User: A tyrosine on a helix sits amid the binding site of this DUF493 domain-containing protein from Cytophagales, and a nanobody is the binder.

Target: MQKFTSENFKEKLENTLNFPALYMFKFIVEDEKQDEVKKLFPGHDVKTKASSKGKYVSITAQVMMPSSDAIINTYLEAAKIEGIIAL

Starting nanobody: QVKLEESGGGSVQTGGSLRLTCAASGRTSSIAAMGWFRQAPGKEREFVSGIGSDGSPIGYADSVKGRFTISRDNAKNTVDLQMNSLKPEDTAIYYCAALLIEEYDDVFRLKLYWGQGTQVTVSS

A model of the two together, with the target as the first chain:
């Protein structure tokens, strides 16, 4: 199984995107954590979709990002949210 | 596989300065970013500042912008937070954090390693 490291992730972003770039953040969290995720994207439209049982929610934000470091900083801030999954 | 040790906390009067240091060991080549978070009593842990693997600052919380400076020494695998013009509102436990991002197919695993925390107390 190929493992993608953090150094590979930044390189992949820079090889794939031309900045500034419209980047799609997608997260899955427990329902009670969705406001914490929304705080990462003030002033942006965020789409939410609840699971069939309502325990989890997916949150999608498309944001014009100025750099790969800005994207990685968003993941740094998001990573403190318990149980968060990034897609 | 990443261990983080903070130092430099303490007590200081309003307007004073402190410098926090975080030493990283283990799989440090896999770290995408490092940063500082803080938690005041009765409050949620909040982001303070982040720094990229190349040593460039990547973010500051609005509440610390212009007063705090994050920097990195890649040779020593240490990250410093220089805190100037401290206010009582800066009183908190400060935690060093290291972010690893692992991709498996279409899923990113965000792993955040934490230090033990260091107390900063700013008296009026």
């Amino acid at each position: 199984m190929q493992k993608f490291t953090s150094e590979n992730f930044k390189e992949k972003l820079e090889n794939t995107l031309n900045f500034p770039a419209l980047y799609m953040f997608k997260f899955i969290v427990e329902d009670e954590k969705q406001d914490e995720v929304k705080k990462l994207f003030p002033g942006h439209d965020v789409k939410t979709k609840a699971s069939s049982k309502g325990k989890y929610v997916s949150i999608t934000a498309q944001v014009m990002m100025p750099s790969s470091d800005a994207i990685i900083n968003t993941y740094l801030e998001a990573a403190k949210i318990e149980g968060i999954i990034a897609l | 596989q990443v261990k983080l040790e903070e130092s430099g906390g303490g007590s200081v009067q309003t307007g004073g300065s402190l410098r926090l240091t975080c030493a990283a060991s283990g799989r440090t080549s896999s770290i995408a970013a490092m940063g500082w978070f803080r938690q005041a009593p009765g409050k949620e842990r909040e982001f303070v500042s982040g720094i990229g693997s190349d040593g460039s600052p990547i973010g500051y919380a609005d509440s610390v912008k212009g007063r705090f400076t994050i920097s990195r020494d890649n040779a020593k695998n240490t990250v410093d937070l220089q805190m100037n013009s401290l206010k009582p509102e800066d009183t908190a436990i400060y935690y060093c954090a290291a972010l690893l991002i692992e991709e498996y197919d279409d899923v990113f695993r965000l792993k955040l390693y934490w230090g033990q925390g260091t107390q900063v107390t700013v008296s009026s």

How do they meet?

Model: That tyrosine, target Y75, forms a largely nonpolar surface with F9, L76, A79, A86 and L87. The binder covers it mainly with CDR3, while framework F37 and F47 lie against target L76. Numbering is sequential along each chain, not an antibody scheme. All structures and binding outcomes here come from modelling, with nothing measured.

User: The opening round tries T28I in CDR1, where the threonine has no steady target contact. What happens?

Model: Predicted binding is about the same. Isoleucine finds no partner either. Binder S30 and I101 lose backbone hydrogen bonds to target S6, and E103 leaves target F4, at no evident cost. The starting sequence remains the working design.

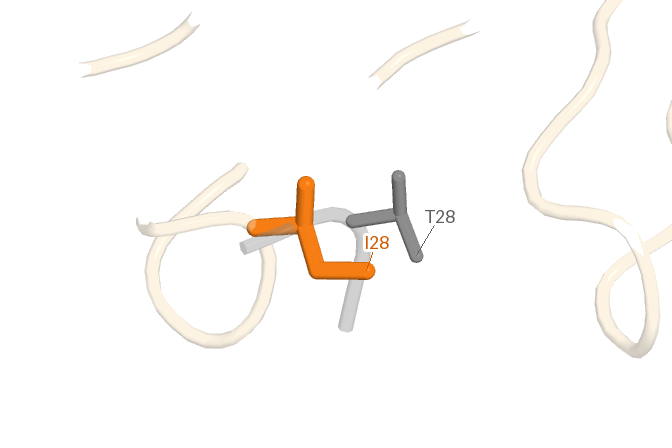
T28I has no target residue near enough to draw; close-ups show old side chains in gray, new ones in orange and target residues in blue. Only one of the repeated predictions is pictured each time, with dashes for its possible hydrogen bonds; some don't hold up in repeat predictions, and the text doesn't count them.

User: What about I58Y with L110R? In CDR2, I58 rests on target D69 and N73; in CDR3, L110 touches target Y75, A79 and A86.

Model: The pair brings a large predicted loss and is dropped. No reliable pose emerges. Arginine may put charge into a nonpolar patch, or tyrosine may be too bulky.

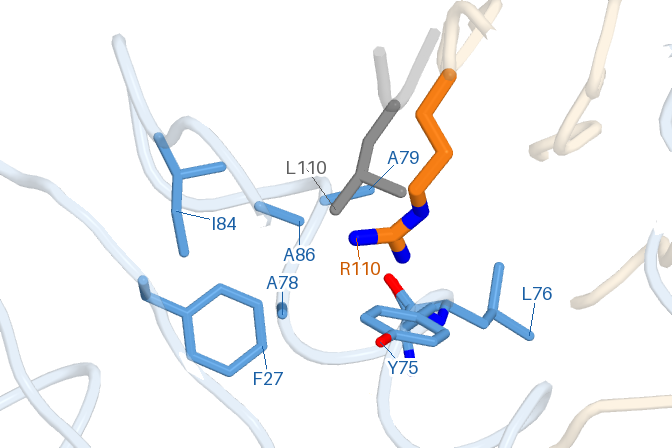
L110R, laid onto the earlier pose, with target Y75, A79 and A86.

User: Next come I101A and D106P in CDR3. I101 contacts target F9 and Y75 and bonds to S6 backbone to backbone; D106 grazes target L87.

Model: Predicted binding is much weaker, with no dependable pose, so neither stays. Alanine might leave a gap beside the aromatic rings, while proline could distort the loop.

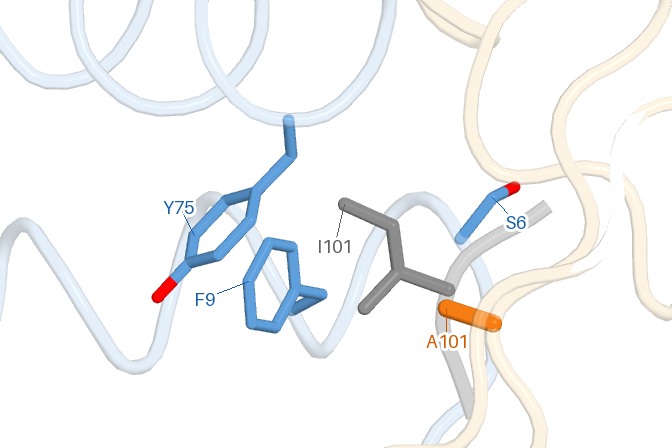
I101A with target S6, F9 and Y75.

User: And I101Y at that same spot, with S29H in CDR1, where the serine brushes target E7?

Model: Predicted affinity decreases sharply, and the pair is discarded. The pose is again uncertain. Position 101 may need a medium-sized side chain, though both of its replacements come with a second change.

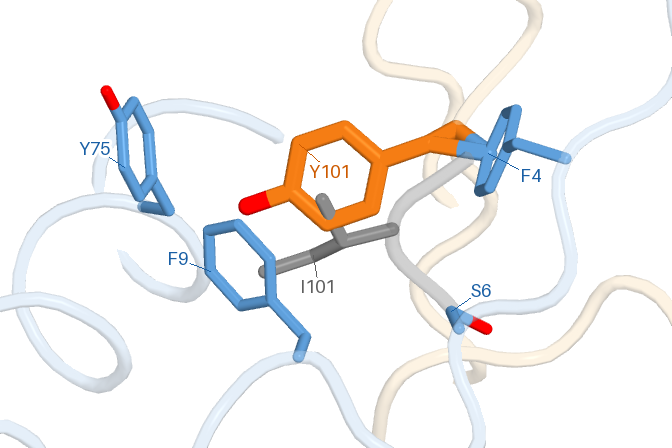
I101Y with target F4, S6, F9 and Y75.

User: How does I58L fare alone, replacing the isoleucine against target D69 and N73?

Model: Predicted binding holds level, and I58 stays. Leucine touches the same two residues, so isoleucine's exact branching seems unimportant.

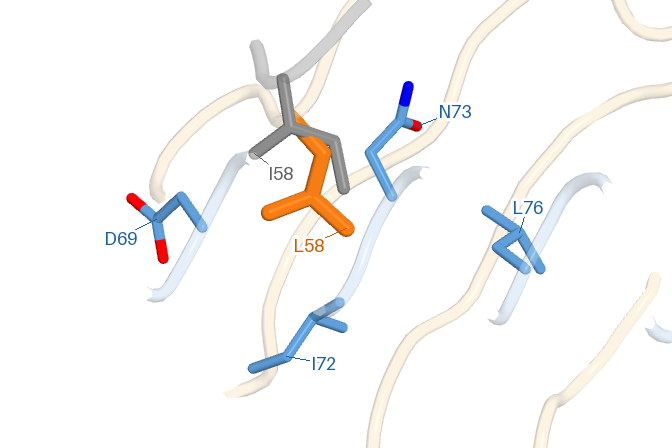
I58L with target D69, I72, N73 and L76.

User: Now L100T and E103F in CDR3. L100 skims target S6, and E103 lies against target F4.

Model: There is no clear predicted gain or loss, so neither is kept. T100 still skims S6. F103 keeps the F4 contact and adds a backbone hydrogen bond to it, while binder Y104 reaches target K3. Extra contacts along this terminal stretch apparently need not add affinity.

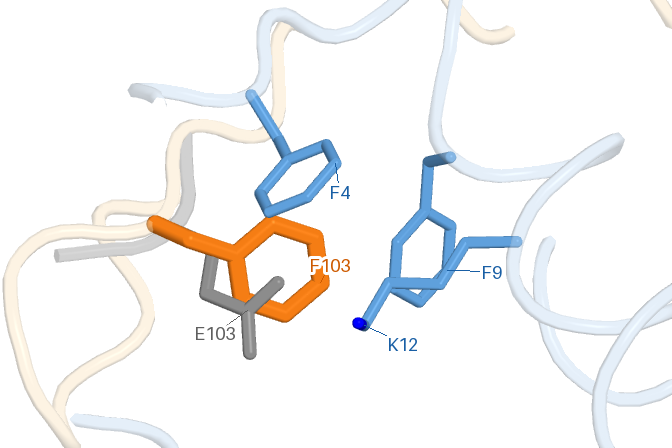
E103F with target F4, F9 and K12.

User: What does L112F do? This CDR3 leucine sits on target A79 and K80.

Model: Predicted binding is weaker, so leucine stays. Phenylalanine keeps A79 but loses K80, binder W114 picks up A79, and the backbone bonds to target S6 disappear. The rigid ring probably fits this end of the helix less well.

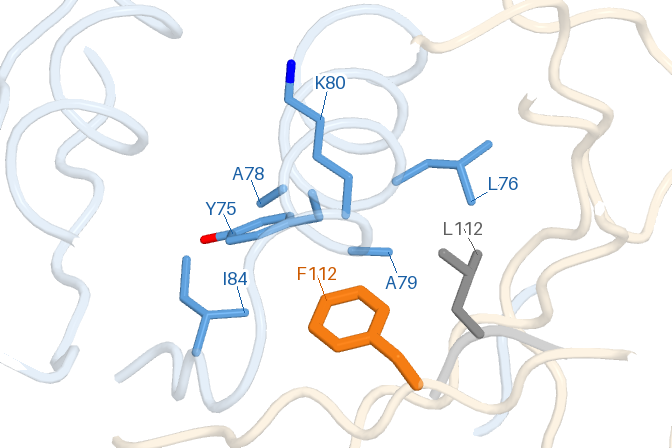
L112F with target A79 and K80 among its neighbors.

User: Consider E102M with L110V. In CDR3, E102 just reaches target F4, and L110 contacts target Y75, A79 and A86.

Model: Predicted affinity is essentially unchanged, and the working design stands. Methionine settles against F4; valine holds Y75 and A79 but gives up A86. A smaller nonpolar residue seems tolerable at 110, unless methionine masks a cost.

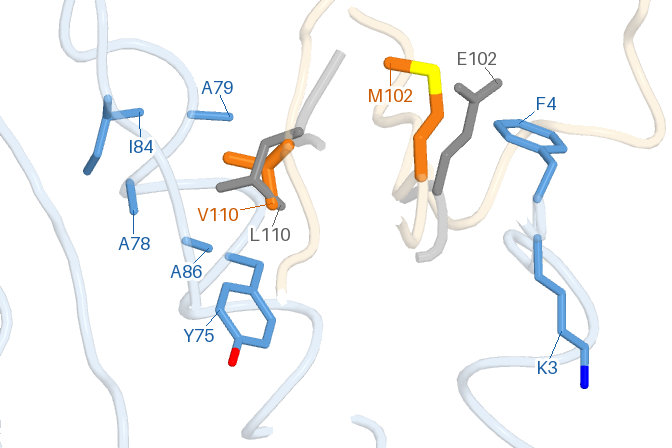
L110V and E102M with target F4, Y75, A79 and A86.

User: And G50H in CDR2, where glycine lightly touches target N73 and L76?

Model: This single change gives a large predicted loss and is rejected. The model finds no convincing pose. Glycine has no side chain, so there is probably little room here against the target helix.

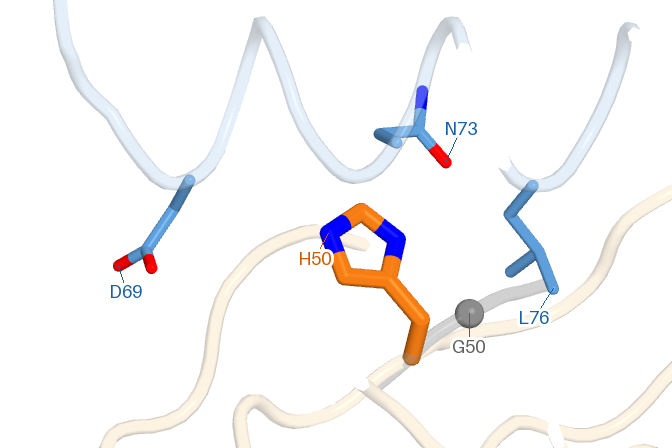
G50H with target D69, N73 and L76.

User: Then S29D with I58T. Binder S29 brushes target E7, and I58 rests on target D69 and N73.

Model: Predicted binding is stronger, and both enter the working design. T58 keeps both contacts and adds a hydrogen bond to N73, while D29 only grazes target T5. The backbone bonds to target S6 are lost. A hydroxyl suits this polar part of the helix and may explain the gain, but T58 is not tested alone.

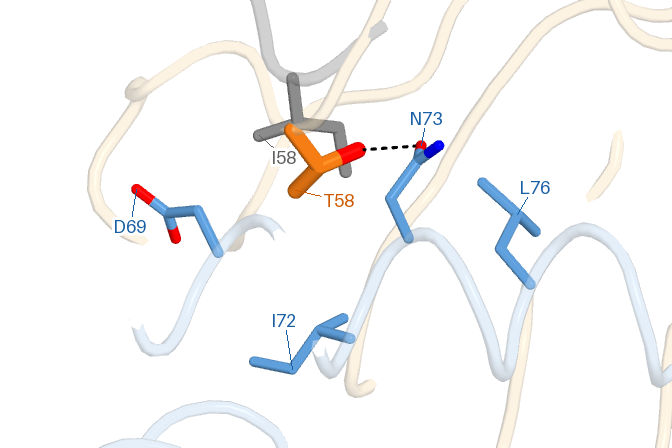
I58T with target D69, I72, N73 and L76.

User: What about S56D and L110N? In CDR2, S56 lies at the edge of target K10 and D69; L110 covers target Y75, A79 and A86.

Model: Predicted affinity decreases steeply, with no trustworthy pose, and both are dropped. Aspartate could repel D69. Alternatively, asparagine, like arginine earlier, may be too polar for a patch that accepts leucine or valine.

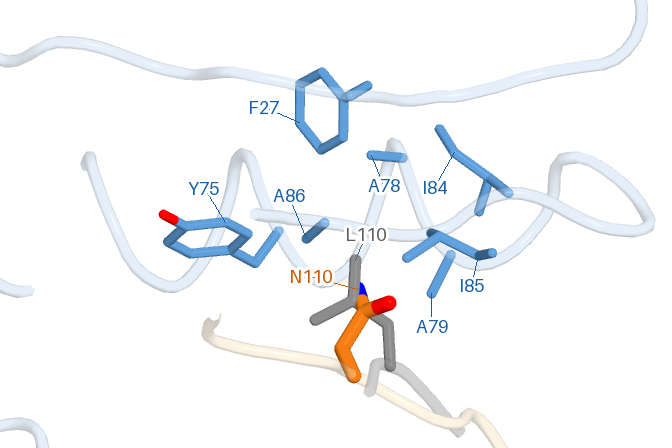
L110N with target Y75, A79 and A86.

User: How about D29Q, given the binder aspartate's glancing contact with target T5?

Model: Predicted binding barely moves, so D29 stays. Glutamine has no steady partner, though binder Y104 gains target Q2. Aspartate's charge looks dispensable, which points indirectly to T58 for the earlier gain.

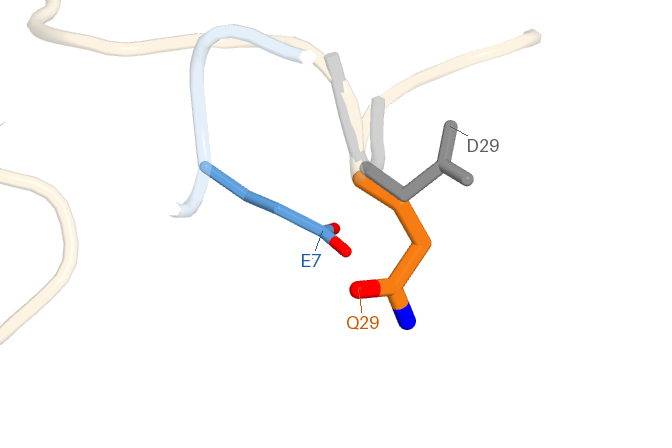
D29Q with target E7.

User: Beside it, S30H replaces a CDR1 serine that skims target T5 and S6.

Model: The prediction is about even, and serine is retained. Histidine leans on T5, but this rim of the interface seems fairly indifferent to side chains.

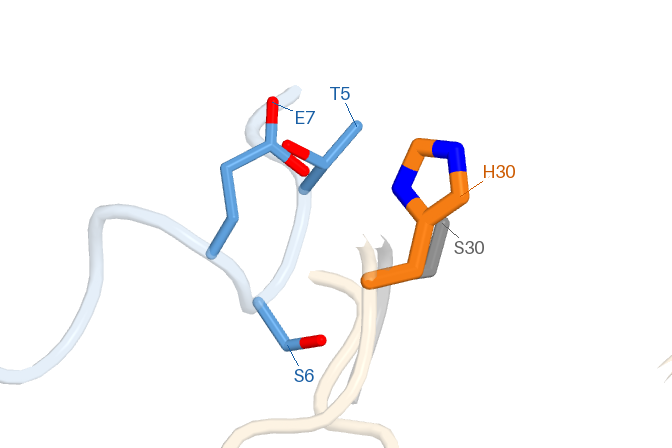
S30H with target T5, S6 and E7.

User: What follows from G50D with Y104L? Binder G50 is close to target N73 and L76, and Y104 in CDR3 touches target M1.

Model: Predicted binding is far weaker, so the working design stands. D50 presses on L76, and L104 has no lasting contact. Binder F47 loses target L76 and E77, and T58 loses its hydrogen bond to N73. Crowding at 50 would fit this and the histidine result, though Y104L may contribute.

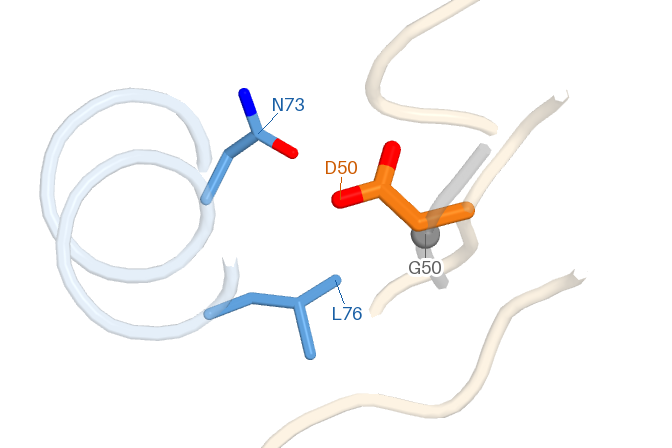
G50D with target N73 and L76.

User: And F108I in CDR3? The phenylalanine contacts target A86 and L87, with a backbone-to-backbone hydrogen bond to A86.

Model: That is a predicted gain, and it joins the working design. Isoleucine keeps those interactions and also reaches target F9 and Y75. Binder S30 and I101 regain their bonds to target S6, although L110 loses A86 and D29 nears the like-charged target E7. The smaller, branched side chain probably nests better among the target's rings.

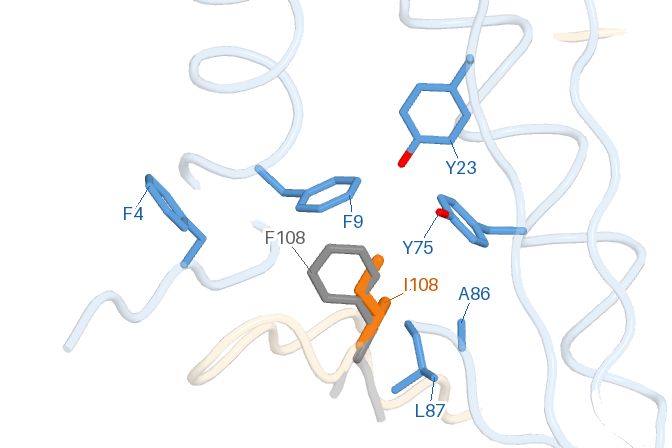
F108I with target F9, Y75, A86 and L87.

User: Now G52S and S56V in CDR2. G52 has no steady contact, and S56 grazes target D69.

Model: Predicted affinity increases, and both are carried forward. S52 lightly touches target K10 and D69, while V56 packs against D69. They may fill out this edge of the interface, but their contributions cannot be separated.

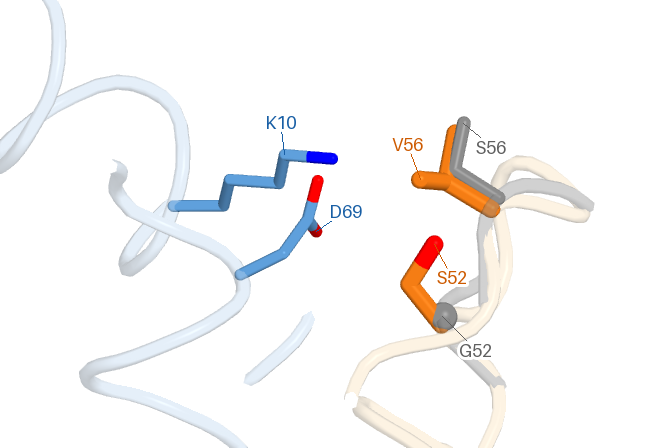
S56V and G52S with target K10 and D69.

User: Which design comes out best overall?

Model: The one carrying S29D, G52S, S56V, I58T and F108I. Its predicted binding is much stronger than the starting nanobody's, and its modelled interface is confident.

Final nanobody: QVKLEESGGGSVQTGGSLRLTCAASGRTDSIAAMGWFRQAPGKEREFVSGISSDGVPTGYADSVKGRFTISRDNAKNTVDLQMNSLKPEDTAIYYCAALLIEEYDDVIRLKLYWGQGTQVTVSS

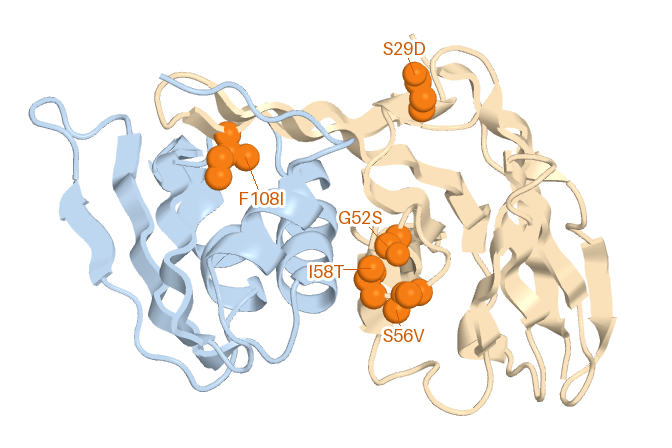
The whole final complex, with the target pale blue, the binder pale orange and side chains that differ from the start as orange spheres.

User: So what does this target want from a binder?

Model: The predictions favor medium-sized aliphatic side chains across target F9, Y75, L76, A79, A86 and L87, supplied by binder L99, I101, I108, L110 and L112. Framework F37, F47 and W114, never varied, cover the helix around target L76 and K80.

At the polar edge, they favor threonine at binder 58, bonding to target N73, and serine at 52 with valine at 56 near target D69. Binder D54 keeps a salt bridge to target K10. The CDR1 positions tried appear to matter less.

They favor keeping glycine at binder 50 and avoiding phenylalanine at 108 or 112. With less certainty, since these changes come in pairs, they also argue against polar or charged residues at 110 and much smaller or larger ones at 101.